Scientist: The target is a nuclear transport factor 2 family protein from Dietzia, possibly just one domain of it: MTEGSMSVTGLEHCGNSPRMAITAQILLAWAQGDDSTLASWLADDVSHTLVGSSSDTPCHGTAATLRSFRAPGPMTRLVVHGLLSHGKEAACDGTATLEDGTVVDFAHHATFTSAGKKAKVREIRTYQYRRT

The starting nanobody, numbered sequentially along the chain, is: DVQLVESGGGVVQPGGSLRLSCVASGYSSSRSDTGWYRQAPGKEREKVAHIFLGGYPNYADSAKGRFTISRDESKNTVYLQMNSLRPEDTAAYYCRAFDYKRSEFYWGQGTLVTVSS

Predicted structure:
Amino acid sequence: MTEGSMSVTGLEHCGNSPRMAITAQILLAWAQGDDSTLASWLADDVSHTLVGSSSDTPCHGTAATLRSFRAPGPMTRLVVHGLLSHGKEAACDGTATLEDGTVVDFAHHATFTSAGKKAKVREIRTYQYRRT
Amino acid sequence: DVQLVESGGGVVQPGGSLRLSCVASGYSSSRSDTGWYRQAPGKEREKVAHIFLGGYPNYADSAKGRFTISRDESKNTVYLQMNSLRPEDTAAYYCRAFDYKRSEFYWGQGTLVTVSS
Repeated sequence: MTEGSMSVTGLEHCGNSPRMAITAQILLAWAQGDDSTLASWLADDVSHTLVGSSSDTPCHGTAATLRSFRAPGPMTRLVVHGLLSHGKEAACDGTATLEDGTVVDFAHHATFTSAGKKAKVREIRTYQYRRT
Repeated sequence: DVQLVESGGGVVQPGGSLRLSCVASGYSSSRSDTGWYRQAPGKEREKVAHIFLGGYPNYADSAKGRFTISRDESKNTVYLQMNSLRPEDTAAYYCRAFDYKRSEFYWGQGTLVTVSS
């Protein structure tokens, strides 16, 4: 175990559907930089967009997505405000507290390859906002 | 207190099978996600298989078609059935759980698997 301690709240109901449980695992892997878990859910042609960044070009492919779809820094606290899924789409939002005290609000919207339970992630769009 | 204890490792020949067990104590595995990870000498730890809360499995590409993860809630145990083993499967295998109620990850101490002729 190489990650520091991180508290998590707001995932207690994610067993309501397979897609919600999968989405919770993807979010936890994002928060912890767990590339092995993330890679297992990503389609070969996955893309990631960090919306509002100085570069608005999506990253394409598993390797590029793993480099861009990451927590903005080491976390001490992750609060999930909402997590929903429907069809081939899932979304979550929350607030992260980083080790340096920075607070970041985030939202992720994911589209899977299909509505099936074994579908992979094809696209992720991330919105992040550092609180001032 | 939560403990995870792995067992079932050993030495087998290529093509052989092993069944790993991860026994949880301290609360029910039905309130957690459980995964198997492995670390070969000189390599980073990597996911092998995961069983989510609700019983849905997910596999790394290296494990698909050869390994099966399952849960027996009555025994508070998660299994990894490993078939068609190859020398590159040689590693220490670790069980990891995320307990949603405590919002915390737990690791076992590991069990060794050696695949050699």

Colleague: The structures and every rise or fall in binding are computed, and none has been confirmed by measurement.

Scientist: The binder's Y100, in CDR3, only grazes the target's L11, E12, A24 and Q25. Assume Y100->R is introduced. Is binding predicted to drop?

Colleague: Yes, sharply. The variant has no reliable pose, so its contacts are unknown. A charged, flexible arginine may suit the nonpolar surface of target L11 and A24 poorly.

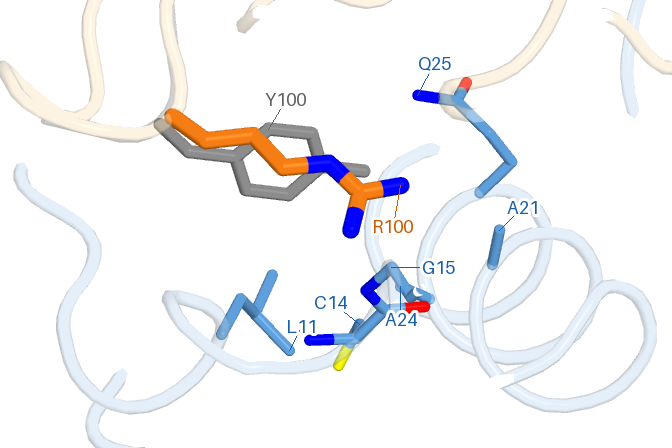
Y100->R overlaid on the earlier pose near target L11, A24 and Q25, with the old side chain gray, the new one orange and target residues blue. The close-ups each come from a single predicted structure, whose polar contacts are dashed; some don't hold up in repeat predictions, and the text doesn't count them.

Scientist: Also in CDR3, F98 rests against the target's V8, on a strand, and L28, on a helix. True or false: F98->S strengthens predicted binding.

Colleague: False; predicted binding gets much weaker, and no clear pose emerges. A small polar serine probably cannot cover those hydrophobic side chains as the ring does.

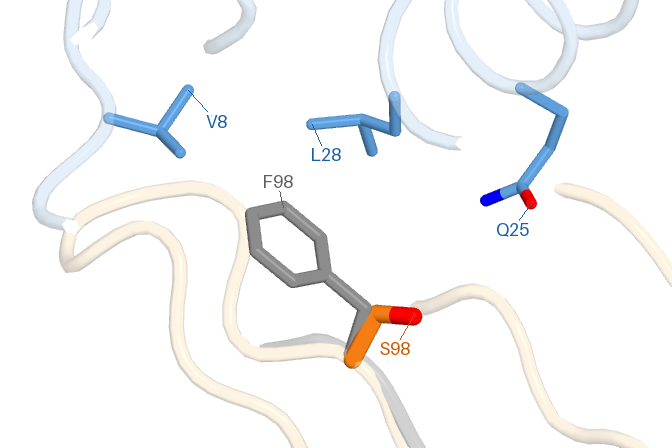
F98->S overlaid on the earlier pose, with target V8, Q25 and L28.

Scientist: Back to Y100 and its light touch on the target around L11 and Q25. Is Y100->T predicted to be the better binder?

Colleague: No, predicted worse, again with an uncertain pose. Threonine keeps a hydroxyl but lacks the ring and reach, so a hydroxyl alone seems insufficient.

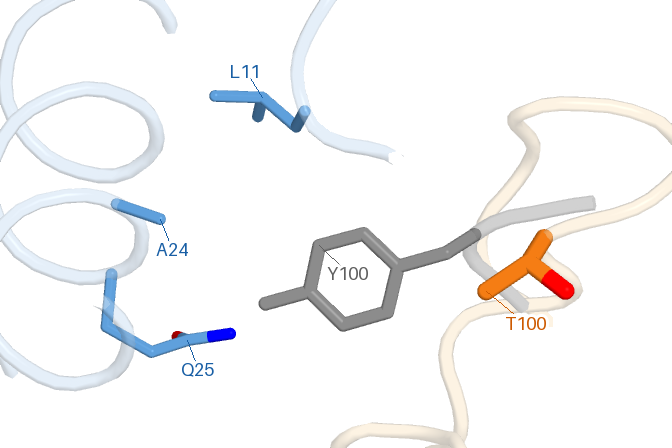
Y100->T overlaid on the earlier pose, with target L11, A24 and Q25.

Scientist: Next come F52->Y and Y56->H in CDR2, together with D99->L in CDR3. F52 lies against target I22, Q25 and W41, Y56 against target P18 and K117, and D99 has no lasting contact. Would this variant bind more weakly than the incumbent, or more strongly?

Colleague: More strongly, by prediction, so it becomes the incumbent. Y52 sits against target Q25 and T37 and hydrogen bonds to T37. H56 just brushes target W41, and L99 still has no stable partner. CDR2 seems to settle differently, but this step cannot tell us which mutation helps.

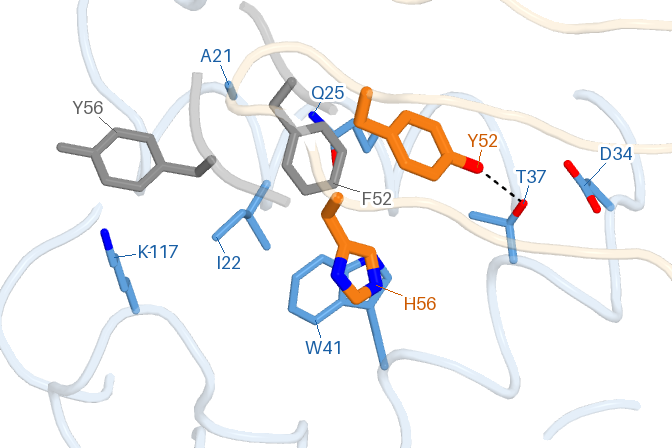
F52->Y and Y56->H, with target residues including I22, Q25, T37, W41 and K117.

Scientist: In this incumbent, Y100 leans on the target's helical C14 and G15. How does Y100->W fare against it?

Colleague: It is predicted to fare worse. Yet W100 keeps those contacts and adds target L11, A21 and A24, while binder K47 gains contact with target S36, and binder Y52 with target I22. The contacts don't explain the decline; touching more of the target need not mean fitting it better.

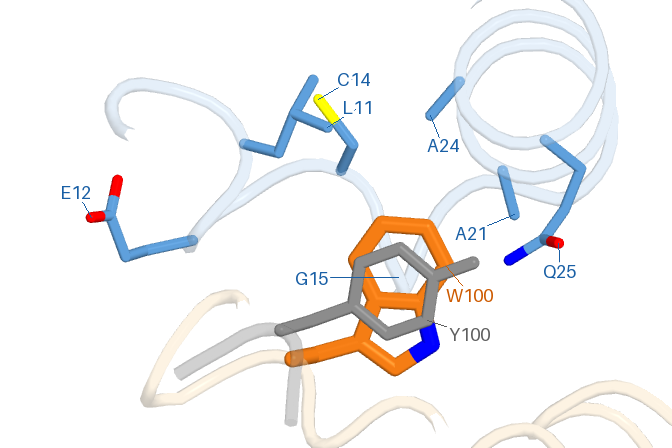
Y100->W, with target residues including L11, C14, G15, A21 and A24.

Scientist: R31, in CDR1, hydrogen bonds to the backbone of target G15. Should I expect R31->N to leave binding intact, or change it?

Colleague: Expect a large change for the worse. N31 has no consistent contact with the target. Asparagine is shorter and uncharged, and either difference could matter.

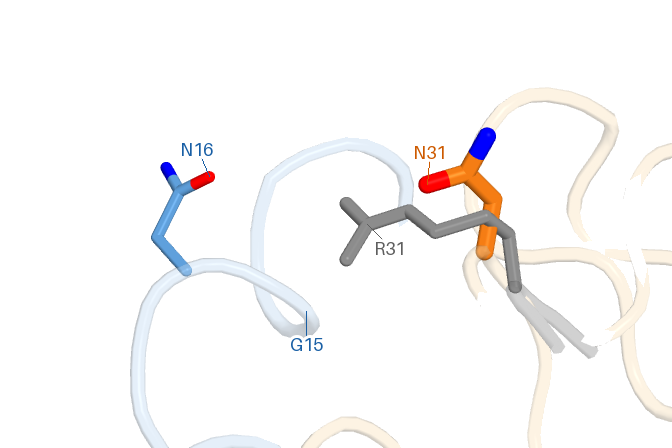
R31->N, with target G15 and N16.

Scientist: F98 now nestles against target L11 and L28. Assume F98->M is introduced. Is binding predicted to drop?

Colleague: Yes, steeply, with no dependable pose. Methionine is hydrophobic, so that property alone is apparently not enough. Its flexible, unbranched chain may fill the space poorly.

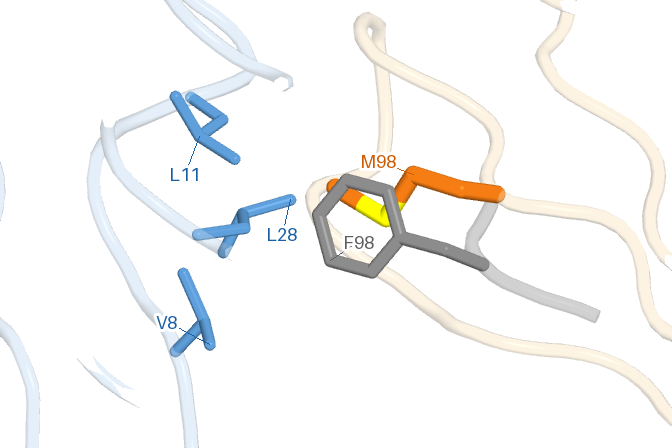
F98->M, with target V8, L11 and L28.

Scientist: P57, in CDR2, makes no lasting contact with the target. True or false: P57->I strengthens predicted binding.

Colleague: True, predicted binding improves greatly, and this becomes the incumbent. I57 has no stable contact either, but other binder residues gain some. H56 hydrogen bonds to target S40, the L53 backbone hydrogen bonds to target Q25, and framework K47 meets target D34, although F105 loses target Q32. Proline restricts the backbone, so replacing it may let CDR2 take a better-fitting shape.

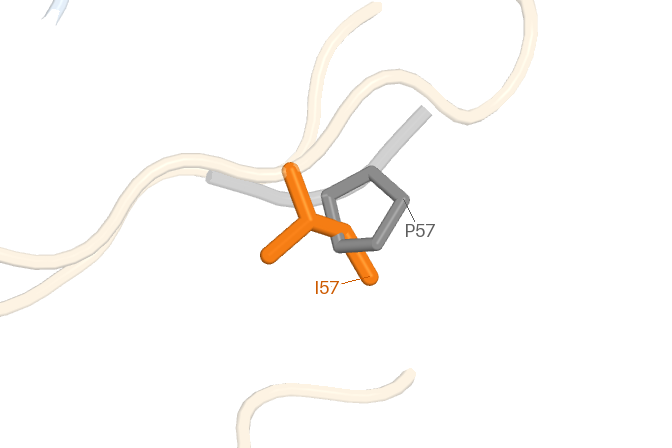
P57->I, with no target residue close enough to be drawn.

Scientist: Here F98 touches target V8, L11 and L28. Is F98->L predicted to be the better binder?

Colleague: No, predicted comparable, so the incumbent stays. L98 retains only target L11, while binder R96 trades its hydrogen bond to target Q32 for a salt bridge with target E3. A branched hydrophobic side chain may be an adequate substitute for the ring, or the new salt bridge may compensate.

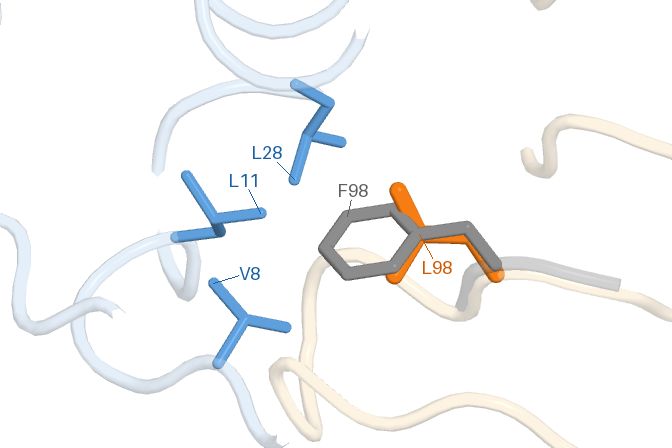
F98->L, with target V8, L11 and L28.

Scientist: Take the same F98, against target V8, L11 and L28. Would F98->H bind more weakly than the incumbent, or more strongly?

Colleague: Much more weakly, the prediction says, and its placement is uncertain. Histidine keeps a ring, but burying its polar nitrogens among valine and leucines is probably costly.

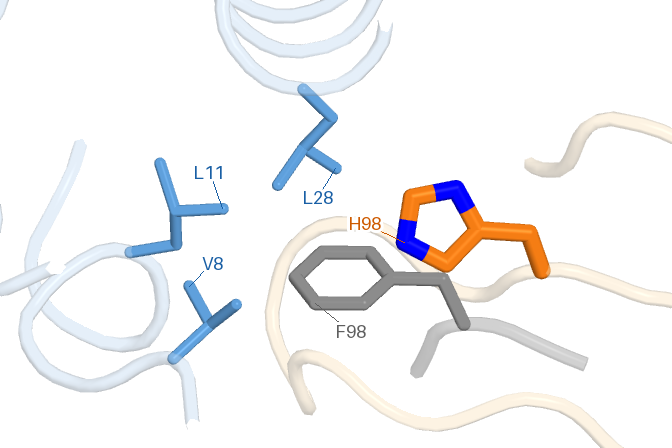
F98->H, with target V8, L11 and L28.

Scientist: Y100 now hydrogen bonds to target Q25 as well as resting on C14 and G15. How does Y100->I fare?

Colleague: Far worse, by prediction. I100 touches target C14, G15 and A21 but cannot hydrogen bond to Q25. Binder D33 picks up a bond to Q25 and binder N58 meets target S40, but binder R31, K47 and L53 lose their links to target G15, D34 and Q25, respectively. Since every replacement so far is predicted worse, tyrosine's particular shape and polar tip may both matter.

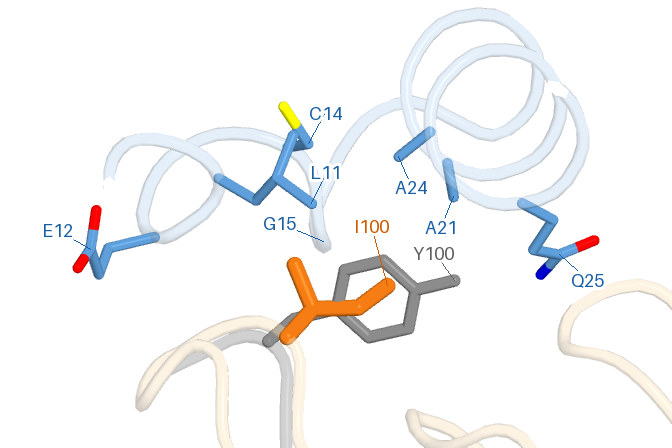
Y100->I, with target residues including C14, G15, A21 and Q25.

Scientist: Y52 lies against target Q25 and T37 and hydrogen bonds to T37. Should I expect Y52->L to leave binding intact, or change it?

Colleague: Expect it to stay about intact, so Y52 remains. L52 touches only target Q25. Binder H50 takes over the bond to target T37, and binder D33 bonds to target Q25, while binder K47 and N58 lose some hold on target S36 and T37. The gains and losses may cancel.

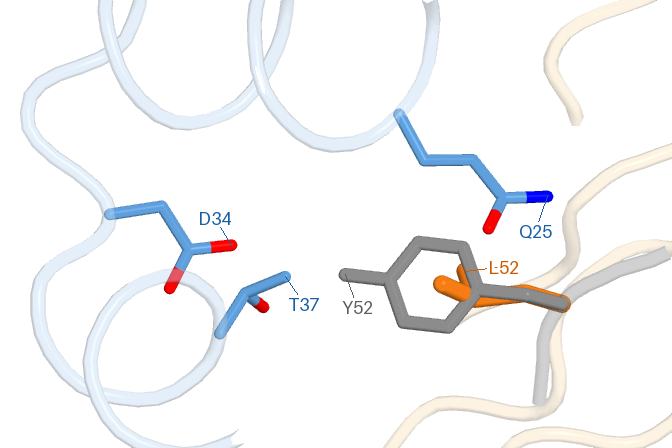
Y52->L, with target Q25, D34 and T37.

Scientist: R96, in CDR3, hydrogen bonds to the target's helical Q32. Assume R96->N is introduced. Is binding predicted to drop?

Colleague: No, it's predicted to stay level, and the incumbent keeps R96. N96 has no regular partner, which suggests the bond contributes little, perhaps because water can replace it.

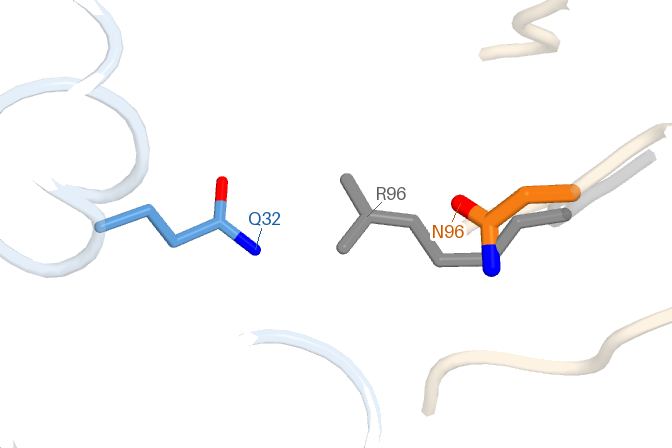
R96->N, with target Q32.

Scientist: Y52 still has its contacts with target Q25 and T37, including the hydrogen bond. True or false: Y52->F, restoring the starting residue, strengthens predicted binding.

Colleague: True, predicted binding improves, and this is the new incumbent. F52 keeps the packing on both residues without the hydrogen bond. The ring seems to be the useful part, while the hydroxyl may cost more to bury than its bond repays. That casts doubt on F52->Y as the source of the earlier joint gain, though position 57 has changed since.

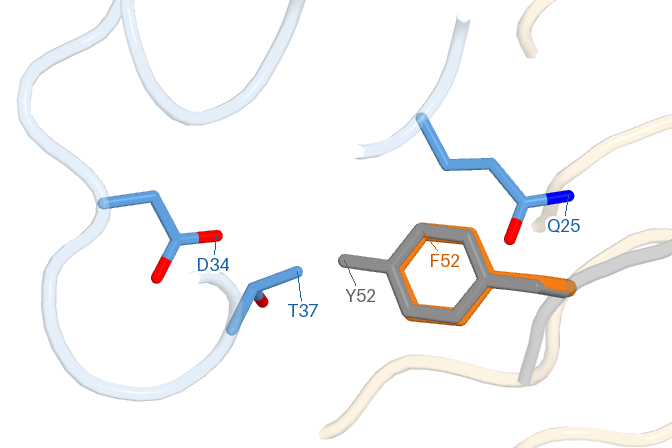
Y52->F, with target Q25, D34 and T37.

Scientist: N58, in CDR2, sits against the target's helical S36 and T37, hydrogen bonding to their side chains and backbone. Is N58->Y predicted to be the better binder?

Colleague: No, predicted far worse. Y58 touches and bonds to target S36 alone. Binder D33 and L53 gain packing on target Q25 and G15, but L53 loses its backbone bond to Q25, binder K47 loses target D34, and binder F98 loses target V8. The bulky ring probably cannot reproduce the compact amide's bonding and shifts the whole binder.

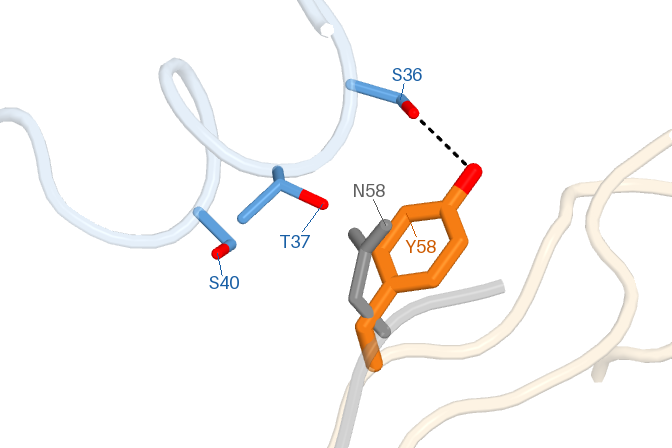
N58->Y, with target S36, T37 and S40.

Scientist: Now take R31->K, L99->I and K101->S together. R31 bonds to the backbone of target G15, L99 has no lasting contact, and K101, in CDR3, grazes target E12. Would this bind more weakly than the incumbent, or more strongly?

Colleague: Probably neither; the prediction is roughly equal, so the incumbent stays. K31 and I99 have no stable partners, S101 still skims target E12, and binder N58 loses a hydrogen bond to target T37. With the G15 bond gone here too, its loss alone hardly explains the R31->N result. Length or positive charge may matter more, though the accompanying mutations could mask a cost.

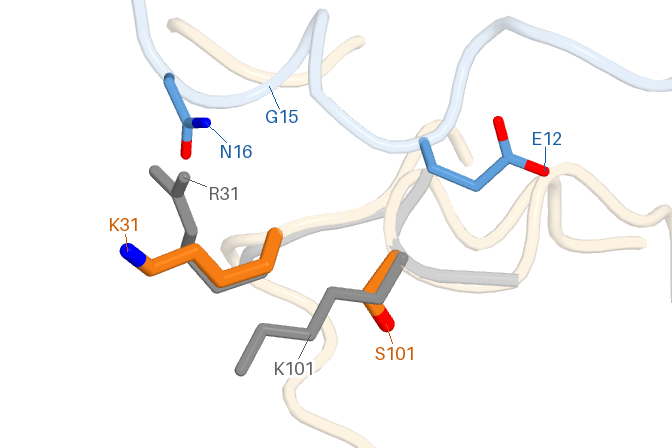
R31->K and K101->S, with target E12, G15 and N16.

Scientist: Which design is best overall?

Colleague: The one carrying Y56->H, P57->I and D99->L, with position 52 back to phenylalanine. It is predicted to bind far better than the start, with a confidently modelled interface. Its sequence is: DVQLVESGGGVVQPGGSLRLSCVASGYSSSRSDTGWYRQAPGKEREKVAHIFLGGHINYADSAKGRFTISRDESKNTVYLQMNSLRPEDTAAYYCRAFLYKRSEFYWGQGTLVTVSS

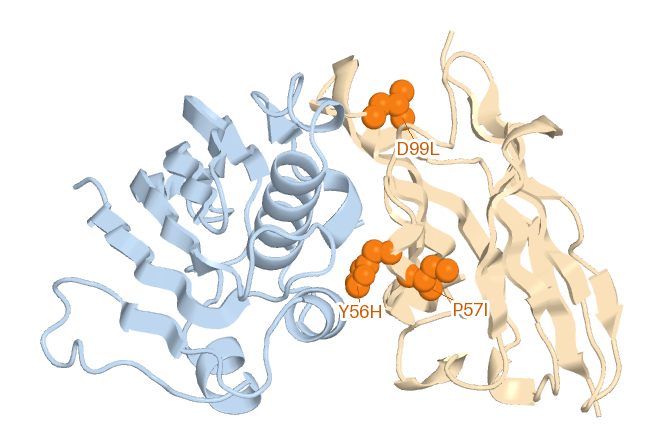
The whole final complex, with the target pale blue, the binder pale orange and side chains that differ from the start as orange spheres.

Scientist: So what does this target want from a binder?

Colleague: In CDR3, the predictions favor phenylalanine at 98 against the target's hydrophobic V8, L11 and L28, with leucine tolerated. They favor tyrosine at 100, resting on target C14 and G15 and bonding to Q25. Binder S103 and F105 also contact the region around target V8, but no step tests them.

In CDR2, they favor phenylalanine at 52 against target Q25 and T37, a compact asparagine at 58 bonding to target S36 and T37, and isoleucine over proline at 57, probably for loop shape. Binder H56 meets target S40 and W41, and framework K47 forms a salt bridge with target D34, though neither contribution is isolated. A long, positive side chain seems preferred at binder position 31, while the arginine at 96 appears dispensable.

The predictions argue against serine, histidine or methionine at 98, arginine, threonine, isoleucine or tryptophan at 100, tyrosine at 58 and asparagine at 31. They also caution against choosing a side chain just because it adds contacts or a hydrogen bond.